The target is a DUF6916 family protein from Tateyamaria, possibly a single domain of it, and the binder is a nanobody. Nothing here is measured: structures and binding effects alike are computational predictions. Residues are numbered sequentially along each chain, not by an antibody scheme.

Target: MSDILKLTSDLFEPHVGADLIVHLDDGAPFPITLTKVTGAGNPVSEDEKSGGAAHTAFVLDLKGPVEPVLPSLTFPVSAENIPPTPVFISAHAQDEGGTYYSIVIS

Starting nanobody: QVQLVESGGGLVQSGDSLRLSCTASGRLSSFFLVGWYRQAPGKRRELVADILSDGRTLYADSVKGRFTISRDNTKDTVYLQMNSLKPEDTAVYYCNAFSREEHENYWGKGTQVTVSS

The predicted pose of the binder on its target:
């Protein structure tokens, strides 16, 4: 059984303001900046017995150069203390400051 | 524009050590990221180790604890010390440098490392 790292928002929060490394099909690194980590709901309840919301999903917001643009696909992503882990990256906006991506982890 | 030249590859036995060197034709310190990647026959090229401009290092899990990346900016050279080599480490090893300004990767031509049991 492979040792697959369980992705949590706590792993990513130290990297806000720094780059995550996207690994392209030819192995090349493609650094993009992690700008925000957002929980998908209330951080409050971890008690699933009561029917309260269990908060396990989170969103990473990222910014890269205006060009080149990553297609919206699954790529391995890594950082210090995060081994290359496949995640779906969505390009969703672009302006003169850059191209903006999100990763939803659930 | 930047040329990267790898050296230090060869045929060694399991358990041996090798040290790879990669010399840049330009200023190595100008790159956001420099590192080593490897490609075994029939496989994709994969991360071995990166060193970022702020000194942080990243390693593939398969080499952690055995390989060490370092650099000497006065010689424009990045090194990979490979200890406790295994047959699974057999690959062509490529030097890479990433320019943040250009958002481009530069690759060397690679050096073969072959580890026999």
């Amino acid at each position: 059984m492979s040792d697959i790292l369980k992705l949590t928002s706590d792993l990513f929060e130290p990297h806000v303001g720094a780059d995550l490394i996207v690994h392209l099909d030819d192995g090349a690194p493609f650094p993009i900046t992690l700008t925000k980590v957002t929980g998908a709901g209330n951080p409050v309840s971890e008690d699933e017995k009561s029917g309260g919301a269990a908060h396990t999903a989170f969103v990473l917001d990222l910014k890269g150069p205006v060009e080149p643009v990553l297609p919206s696909l699954t790529f391995p992503v890594s950082a210090e203390n995060i081994p290359p882990t496949p995640v779906f990256i969505s390009a969703h906006a672009q302006d003169e400051g850059g191209t903006y991506y999100s990763i939803v982890i659930s | 524009q930047v040329q990267l030249v790898e050296s230090g590859g060869g045929l060694v036995q399991s358990g041996d050590s090798l040290r790879l060197s990669c010399t840049a034709s330009g200023r190595l310190s100008s790159f956001f990221l420099v590192g080593w990647y490897r490609q075994a026959p029939g496989k994709r090229r994969e991360l071995v180790a990166d060193i970022l401009s702020d000194g942080r290092t990243l390693y593939a899990d398969s080499v952690k604890g055995r390989f060490t990346i370092s650099r000497d900016n006065t010689k424009d050279t990045v090194y990979l010390q490979m200890n406790s080599l295994k047959p699974e480490d057999t690959a062509v090893y490529y030097c890479n440098a990433f320019s943040r300004e250009e958002h481009e990767n530069y690759w060397g031509k690679g050096t073969q490392v072959t580890v026999s049991s």

The nanobody lies against the target's stretch from Asp19 to Pro31. Its Phe32 and Leu33 (CDR1) and Asn96, Phe98 and Asn105 (CDR3) cover target Pro29 and Pro31, while its Arg100 forms a salt bridge with target Asp19. Framework Arg44 and Arg45 hold the target's Asp25–Asp26 loop, and CDR2 reaches target Ile21, Ala79 and Glu80. Each mutant is compared with the parent, the best design so far.

## Mutant 1

Problem: Do tyrosine in place of Phe32 and arginine in place of Leu58 make the nanobody a weaker binder?

Solution: No, predicted binding is about unchanged. Tyr32 stays on target Pro31 and adds a hydrogen bond to target Asp19. In CDR2, Leu58 rests on target Ile21 and Ala79, whereas Arg58 only grazes Ile21 and Ser78, although nearby Arg56 gains a salt bridge to target Glu80. Gains and losses may cancel. The parent stays.

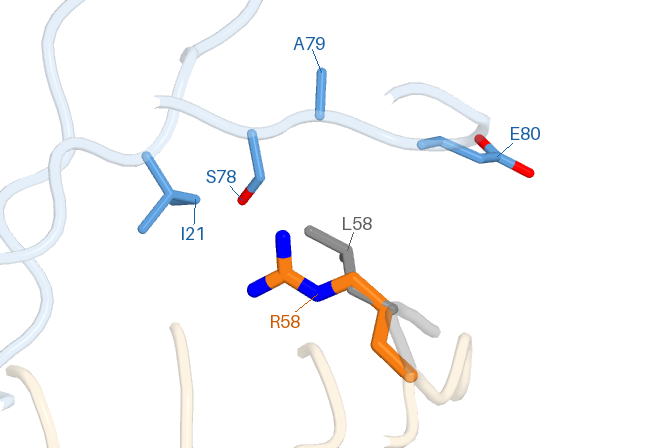
Arginine in place of Leu58 near target Ile21 and Ala79, with the old side chain gray, the new orange and target residues blue. Dashes in these pictures mark polar contacts in a single prediction; the text follows the consensus of the predictions, so the two can differ.

## Mutant 2

Problem: Do tryptophan in place of Phe32, glutamate in place of Arg100 and aspartate in place of Asn105 bring about stronger binding?

Solution: No, predicted binding weakens sharply, and no reliable pose emerges. Glu100 would put a negative charge where arginine pairs with target Asp19, a plausible cause, though the other substitutions could contribute.

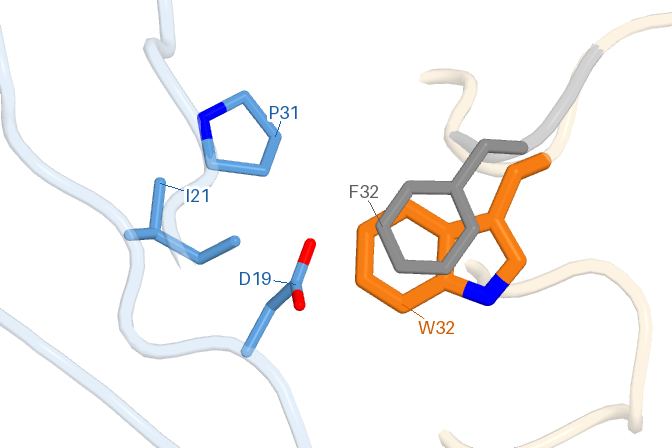
Tryptophan in place of Phe32, overlaid on the parent's pose near target Asp19 and Pro31.

## Mutant 3

Problem: Might a mutant with isoleucine in place of Leu33, phenylalanine in place of Leu58 and glycine in place of Asn105 bind more poorly?

Solution: Yes, far poorer binding is expected, with no dependable placement. Glycine removes the side chain lying on target Pro29, and a ring at 58 may fit badly beside target Ile21.

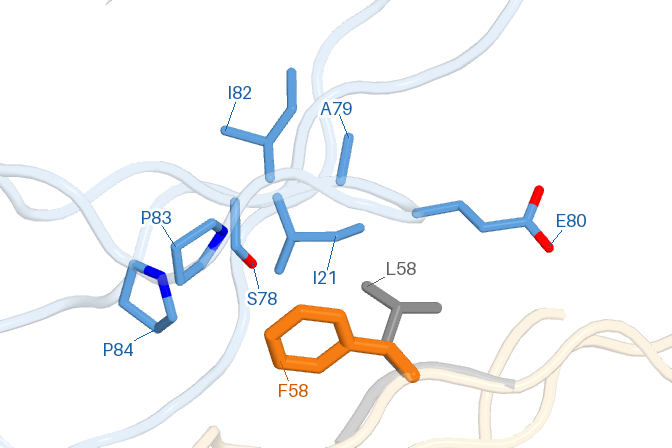
Phenylalanine in place of Leu58, overlaid on the parent's pose near target Ile21 and Ala79.

## Mutant 4

Problem: What is the effect of lysine in place of Phe32 and leucine in place of Phe98?

Solution: Strongly unfavourable: predicted binding suffers, and the pose is uncertain. Both original rings lie against target Pro31. Aromatic faces pack well on proline, so losing both may undo this patch.

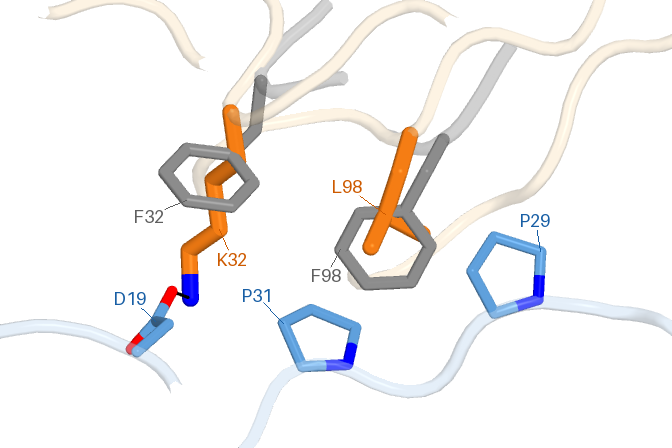
Lysine in place of Phe32 and leucine in place of Phe98, near target Asp19 and Pro31.

## Mutant 5

Problem: Would isoleucine in place of Leu33 and glutamine in place of His103 make a stronger or a weaker candidate?

Solution: Stronger, the prediction suggests. Position 33 keeps target Pro29 and trades Ile21 for Pro31. In CDR3, Gln103 keeps target Pro65 but gives up histidine's contacts with Phe30 and Pro68, while the binder's Asn105 gains target Ala28. Better packing around the prolines may help, but neither substitution is isolated. This becomes the parent.

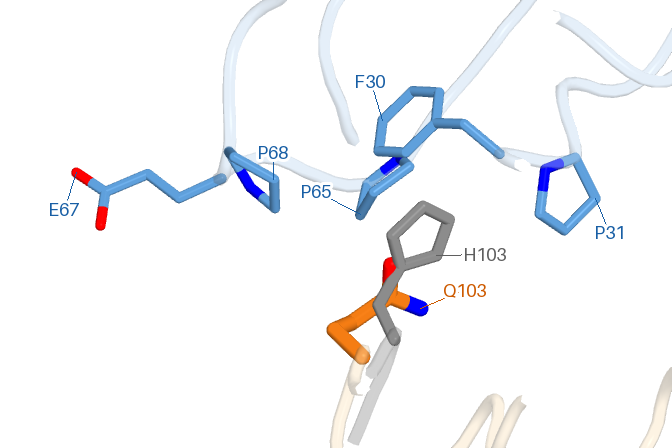
Glutamine in place of His103, near target Phe30, Pro65 and Pro68.

## Mutant 6

Problem: If I introduce tyrosine in place of Leu58, alanine in place of Asn96 and serine in place of Phe98, does binding go down?

Solution: Yes, it is predicted to drop steeply, leaving no trustworthy pose. The smaller side chains could uncover target Pro29 and Pro31, while tyrosine may crowd target Ser78 and Ala79.

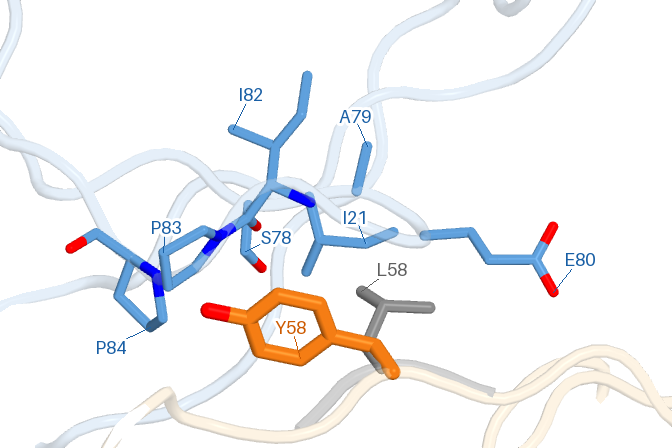
Tyrosine in place of Leu58, overlaid on the parent's pose near target Ile21, Ser78 and Ala79.

## Mutant 7

Problem: Do aspartate in place of Asn96, tyrosine in place of Phe98 and arginine in place of Gln103 make a weaker binder?

Solution: Yes, much weaker in the prediction, with no settled pose. The original residues touch target Pro29, Pro31 and Pro65, respectively. Burying aspartate's charge against nonpolar Pro29 could be costly.

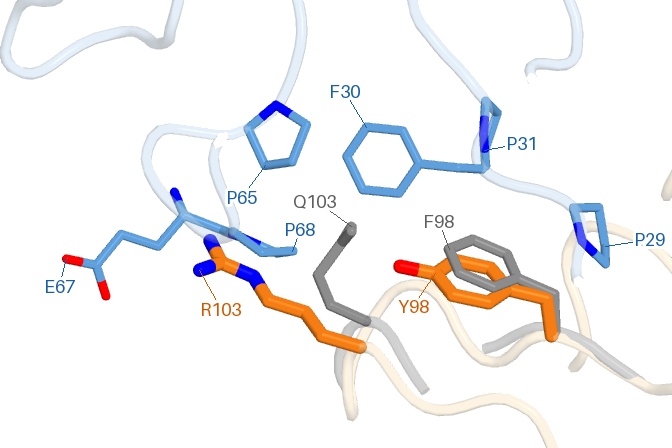
Arginine in place of Gln103 and tyrosine in place of Phe98, overlaid on the parent's pose near target Pro31 and Pro65.

## Mutant 8

Problem: Do tyrosine in place of Phe98 and asparagine in place of Gln103 bring about stronger binding?

Solution: No; predicted binding roughly matches the parent, which stays. Tyr98 preserves the packing on target Pro31. Asn103 keeps target Pro65 and adds a hydrogen bond to the Glu67 backbone, while the binder's Leu58 loses target Glu80. Tyr98 alone therefore seems unlikely to explain mutant 7.

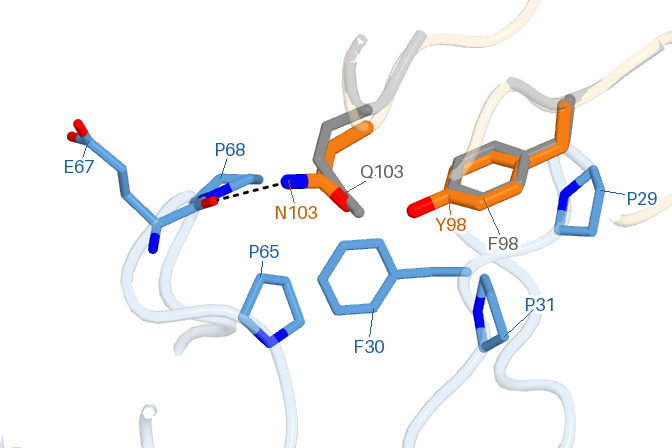
Asparagine in place of Gln103 and tyrosine in place of Phe98, near target Pro31, Pro65 and Glu67.

## Mutant 9

Problem: Might serine in place of Thr57, tyrosine in place of Leu58 and tyrosine in place of Asn96 give poorer binding?

Solution: Yes, much poorer binding is expected, and the placement is unresolved. Thr57 only brushes target Glu80, so the added bulk beside target Ile21 and Pro29 seems the likelier cause.

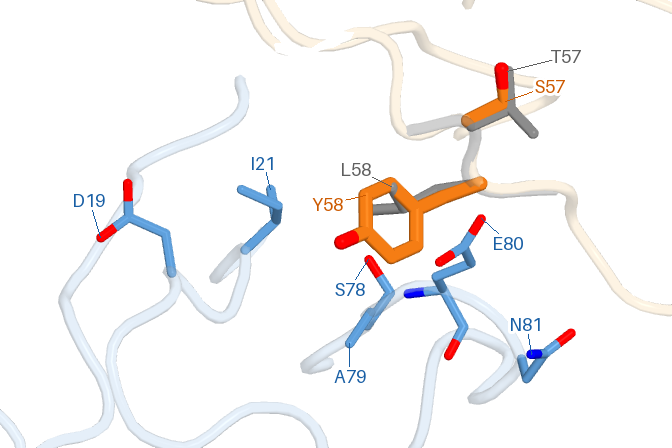
Tyrosine in place of Leu58 and serine in place of Thr57, overlaid on the parent's pose near target Ile21 and Glu80.

## Mutant 10

Problem: How do tyrosine in place of Phe32 and tyrosine in place of Phe98 affect binding?

Solution: Favourably: predicted binding improves. Both rings remain on target Pro31, and Tyr32 hydrogen-bonds to target Asp19. The binder's Gln103 also bonds to the target's Glu67 backbone, though Leu58 loses target Glu80. Adding a polar bond without sacrificing a ring may be the advantage, but each tyrosine has also appeared in a neutral mutant, so neither earns sole credit. Both are carried forward.

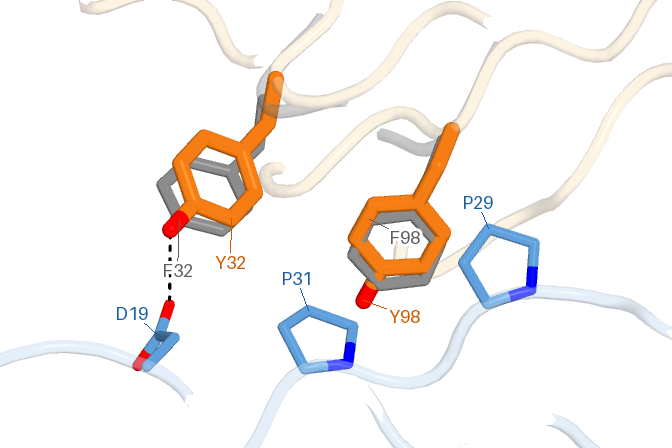
Tyrosines in place of Phe32 and Phe98, near target Asp19, Pro29 and Pro31.

## Mutant 11

Problem: Would methionine in place of Asp50, leucine in place of Tyr98 and valine in place of Asn105 make a stronger or a weaker candidate?

Solution: Far weaker, by prediction, with no convincing pose. Leucine removes a ring from target Pro31, and valine's side chain cannot reproduce asparagine's hydrogen bond to the target's Pro29 backbone. Asp50, in CDR2, only skims the target, so its part is unclear.

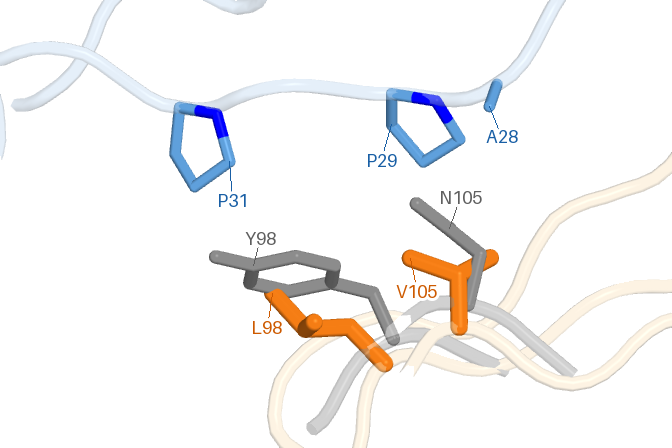
Valine in place of Asn105 and leucine in place of Tyr98, overlaid on the parent's pose near target Ala28, Pro29 and Pro31.

## Mutant 12

Problem: If I introduce glycine in place of Asp50 and glutamate in place of Asn96, does binding go down?

Solution: Yes, predicted binding falls a long way, and no firm pose is found. As in mutant 7, an acid would sit beside target Pro29. Glycine might also loosen the strand leading into CDR2.

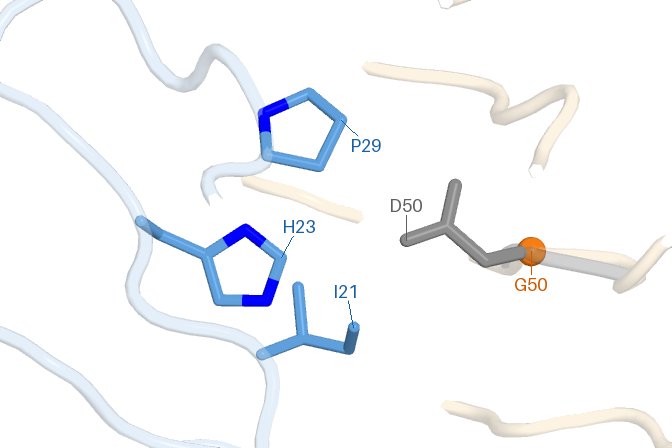
Glycine in place of Asp50, overlaid on the parent's pose near target Ile21, His23 and Pro29.

## Mutant 13

Problem: Do lysine in place of Arg56, isoleucine in place of Leu58 and serine in place of Asn96 make a weaker binder?

Solution: No, a stronger one is predicted. Lys56 still lies against target Glu80, Ile58 keeps target Ser78 and Ala79 but leaves Ile21, and Ser96 makes no steady contact. Target Pro29 gains the binder's Tyr98 but loses Tyr37 and the hydrogen bond from Asn105. These contacts do not clearly explain the improvement. All three substitutions enter the parent.

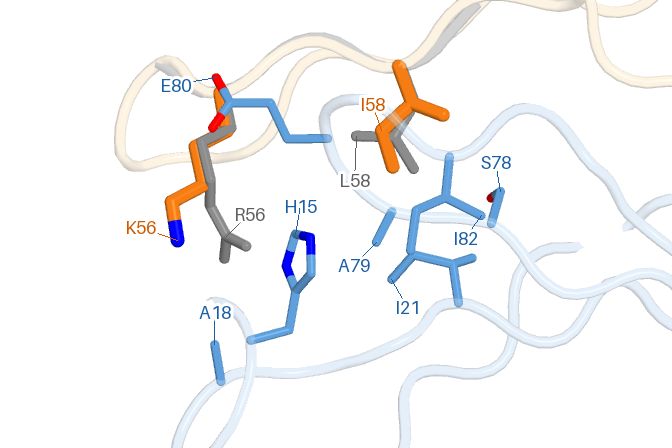
Isoleucine in place of Leu58 and lysine in place of Arg56, near target Ser78, Ala79 and Glu80.

## Mutant 14

Problem: Do tyrosine in place of Asp50 and serine in place of Lys56 bring about stronger binding?

Solution: No, predicted binding weakens greatly. Tyr50 packs against target Ile21 and His23 and hydrogen-bonds to Ser78, but Ser56 hardly reaches target Glu80. The binder's Ile33, Tyr37 and Ile58 lose target Pro31, His23 and Ser78, respectively, although Ile33 picks up Ile21 and Ile58 picks up Glu80. The new ring may displace its neighbours, and losing the positive charge near Glu80 may also hurt.

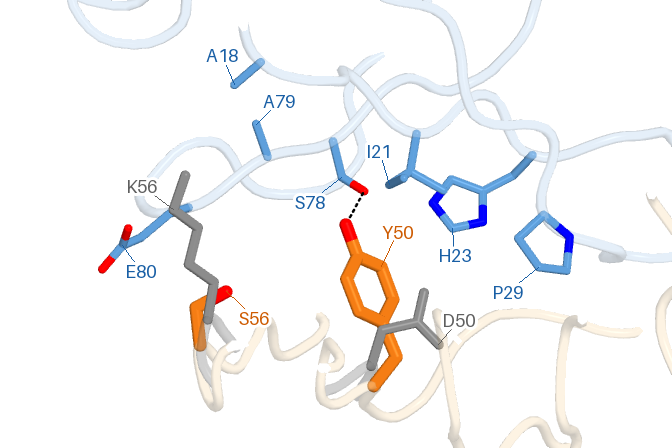
Tyrosine in place of Asp50 and serine in place of Lys56, near target Ile21, His23, Ser78 and Glu80.

## Mutant 15

Problem: Might arginine in place of Asp50, aspartate in place of Tyr59 and histidine in place of Tyr98 give poorer binding?

Solution: Yes, far poorer binding is expected, without a credible pose. Histidine offers target Pro29 and Pro31 a smaller, more polar ring, and arginine brings bulk and opposite charge near target His23. Tyr59 only grazes target Pro83 and Pro84. The causes cannot be separated.

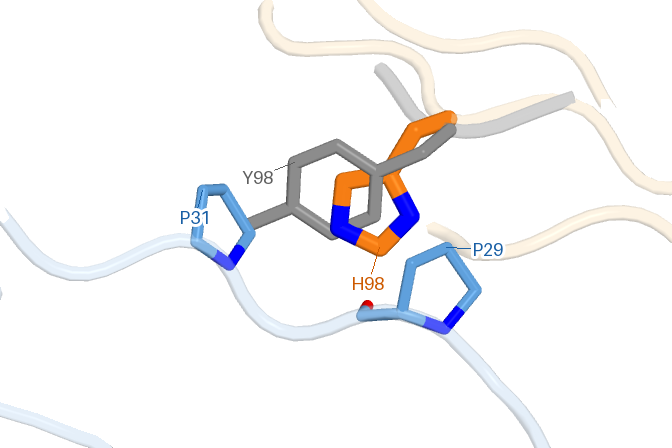
Histidine in place of Tyr98, overlaid on the parent's pose near target Pro29 and Pro31.

## Mutant 16

Problem: What is the effect of lysine in place of Arg100 and arginine in place of Gln103?

Solution: Neutral: predicted binding is essentially unaltered, and the parent stays. Lys100 preserves the salt bridge to target Asp19. Arg103 keeps target Pro65 but loses the Glu67 backbone bond, and the binder's Ile33 shifts from target Pro31 to Ile21. Arginine's tolerance here makes Asp96 the main suspect in mutant 7.

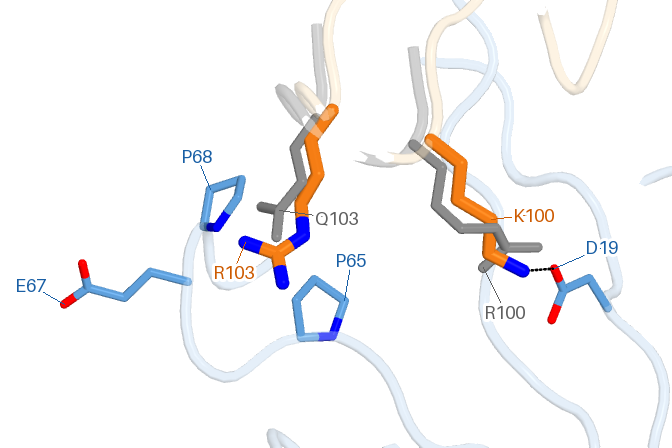
Arginine in place of Gln103 and lysine in place of Arg100, near target Asp19, Pro65 and Glu67.

## What the target wants

The best design is mutant 13, which combines Tyr32, Ile33, Lys56, Ile58, Ser96, Tyr98 and Gln103. It has a confidently modelled interface and is predicted to bind far better than the start.

Final nanobody: QVQLVESGGGLVQSGDSLRLSCTASGRLSSFYIVGWYRQAPGKRRELVADILSDGKTIYADSVKGRFTISRDNTKDTVYLQMNSLKPEDTAVYYCSAYSREEQENYWGKGTQVTVSS

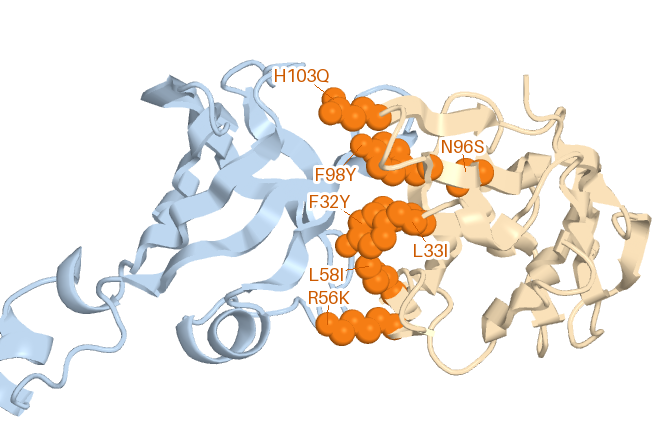
The final complex, with the target pale blue, the binder pale orange and side chains that differ from the start as orange spheres.

The predictions favor covering target Pro29 and Pro31 with aromatic rings at binder positions 32 and 98, best as paired tyrosines, supported by Ile33 and Asn105. They favor meeting target Asp19 with a hydroxyl at 32 and a positive charge at 100. Across the target's Ser78–Glu80 stretch, they favor a compact aliphatic residue at 58 and a long basic one at 56. Position 96 suits a small, neutral, polar side chain, while 103 tolerates several polar ones. Framework Tyr37, Arg44, Arg45, Leu47 and Trp107 hold the target from His23 to Ala28, but are never varied.

The predictions disfavor rings at binder position 58, acids at 96 or 100, anything but phenylalanine or tyrosine among the residues tried at 98, and replacing Asp50 or Asn105. Each of these warnings comes from combined substitutions, so none is established on its own.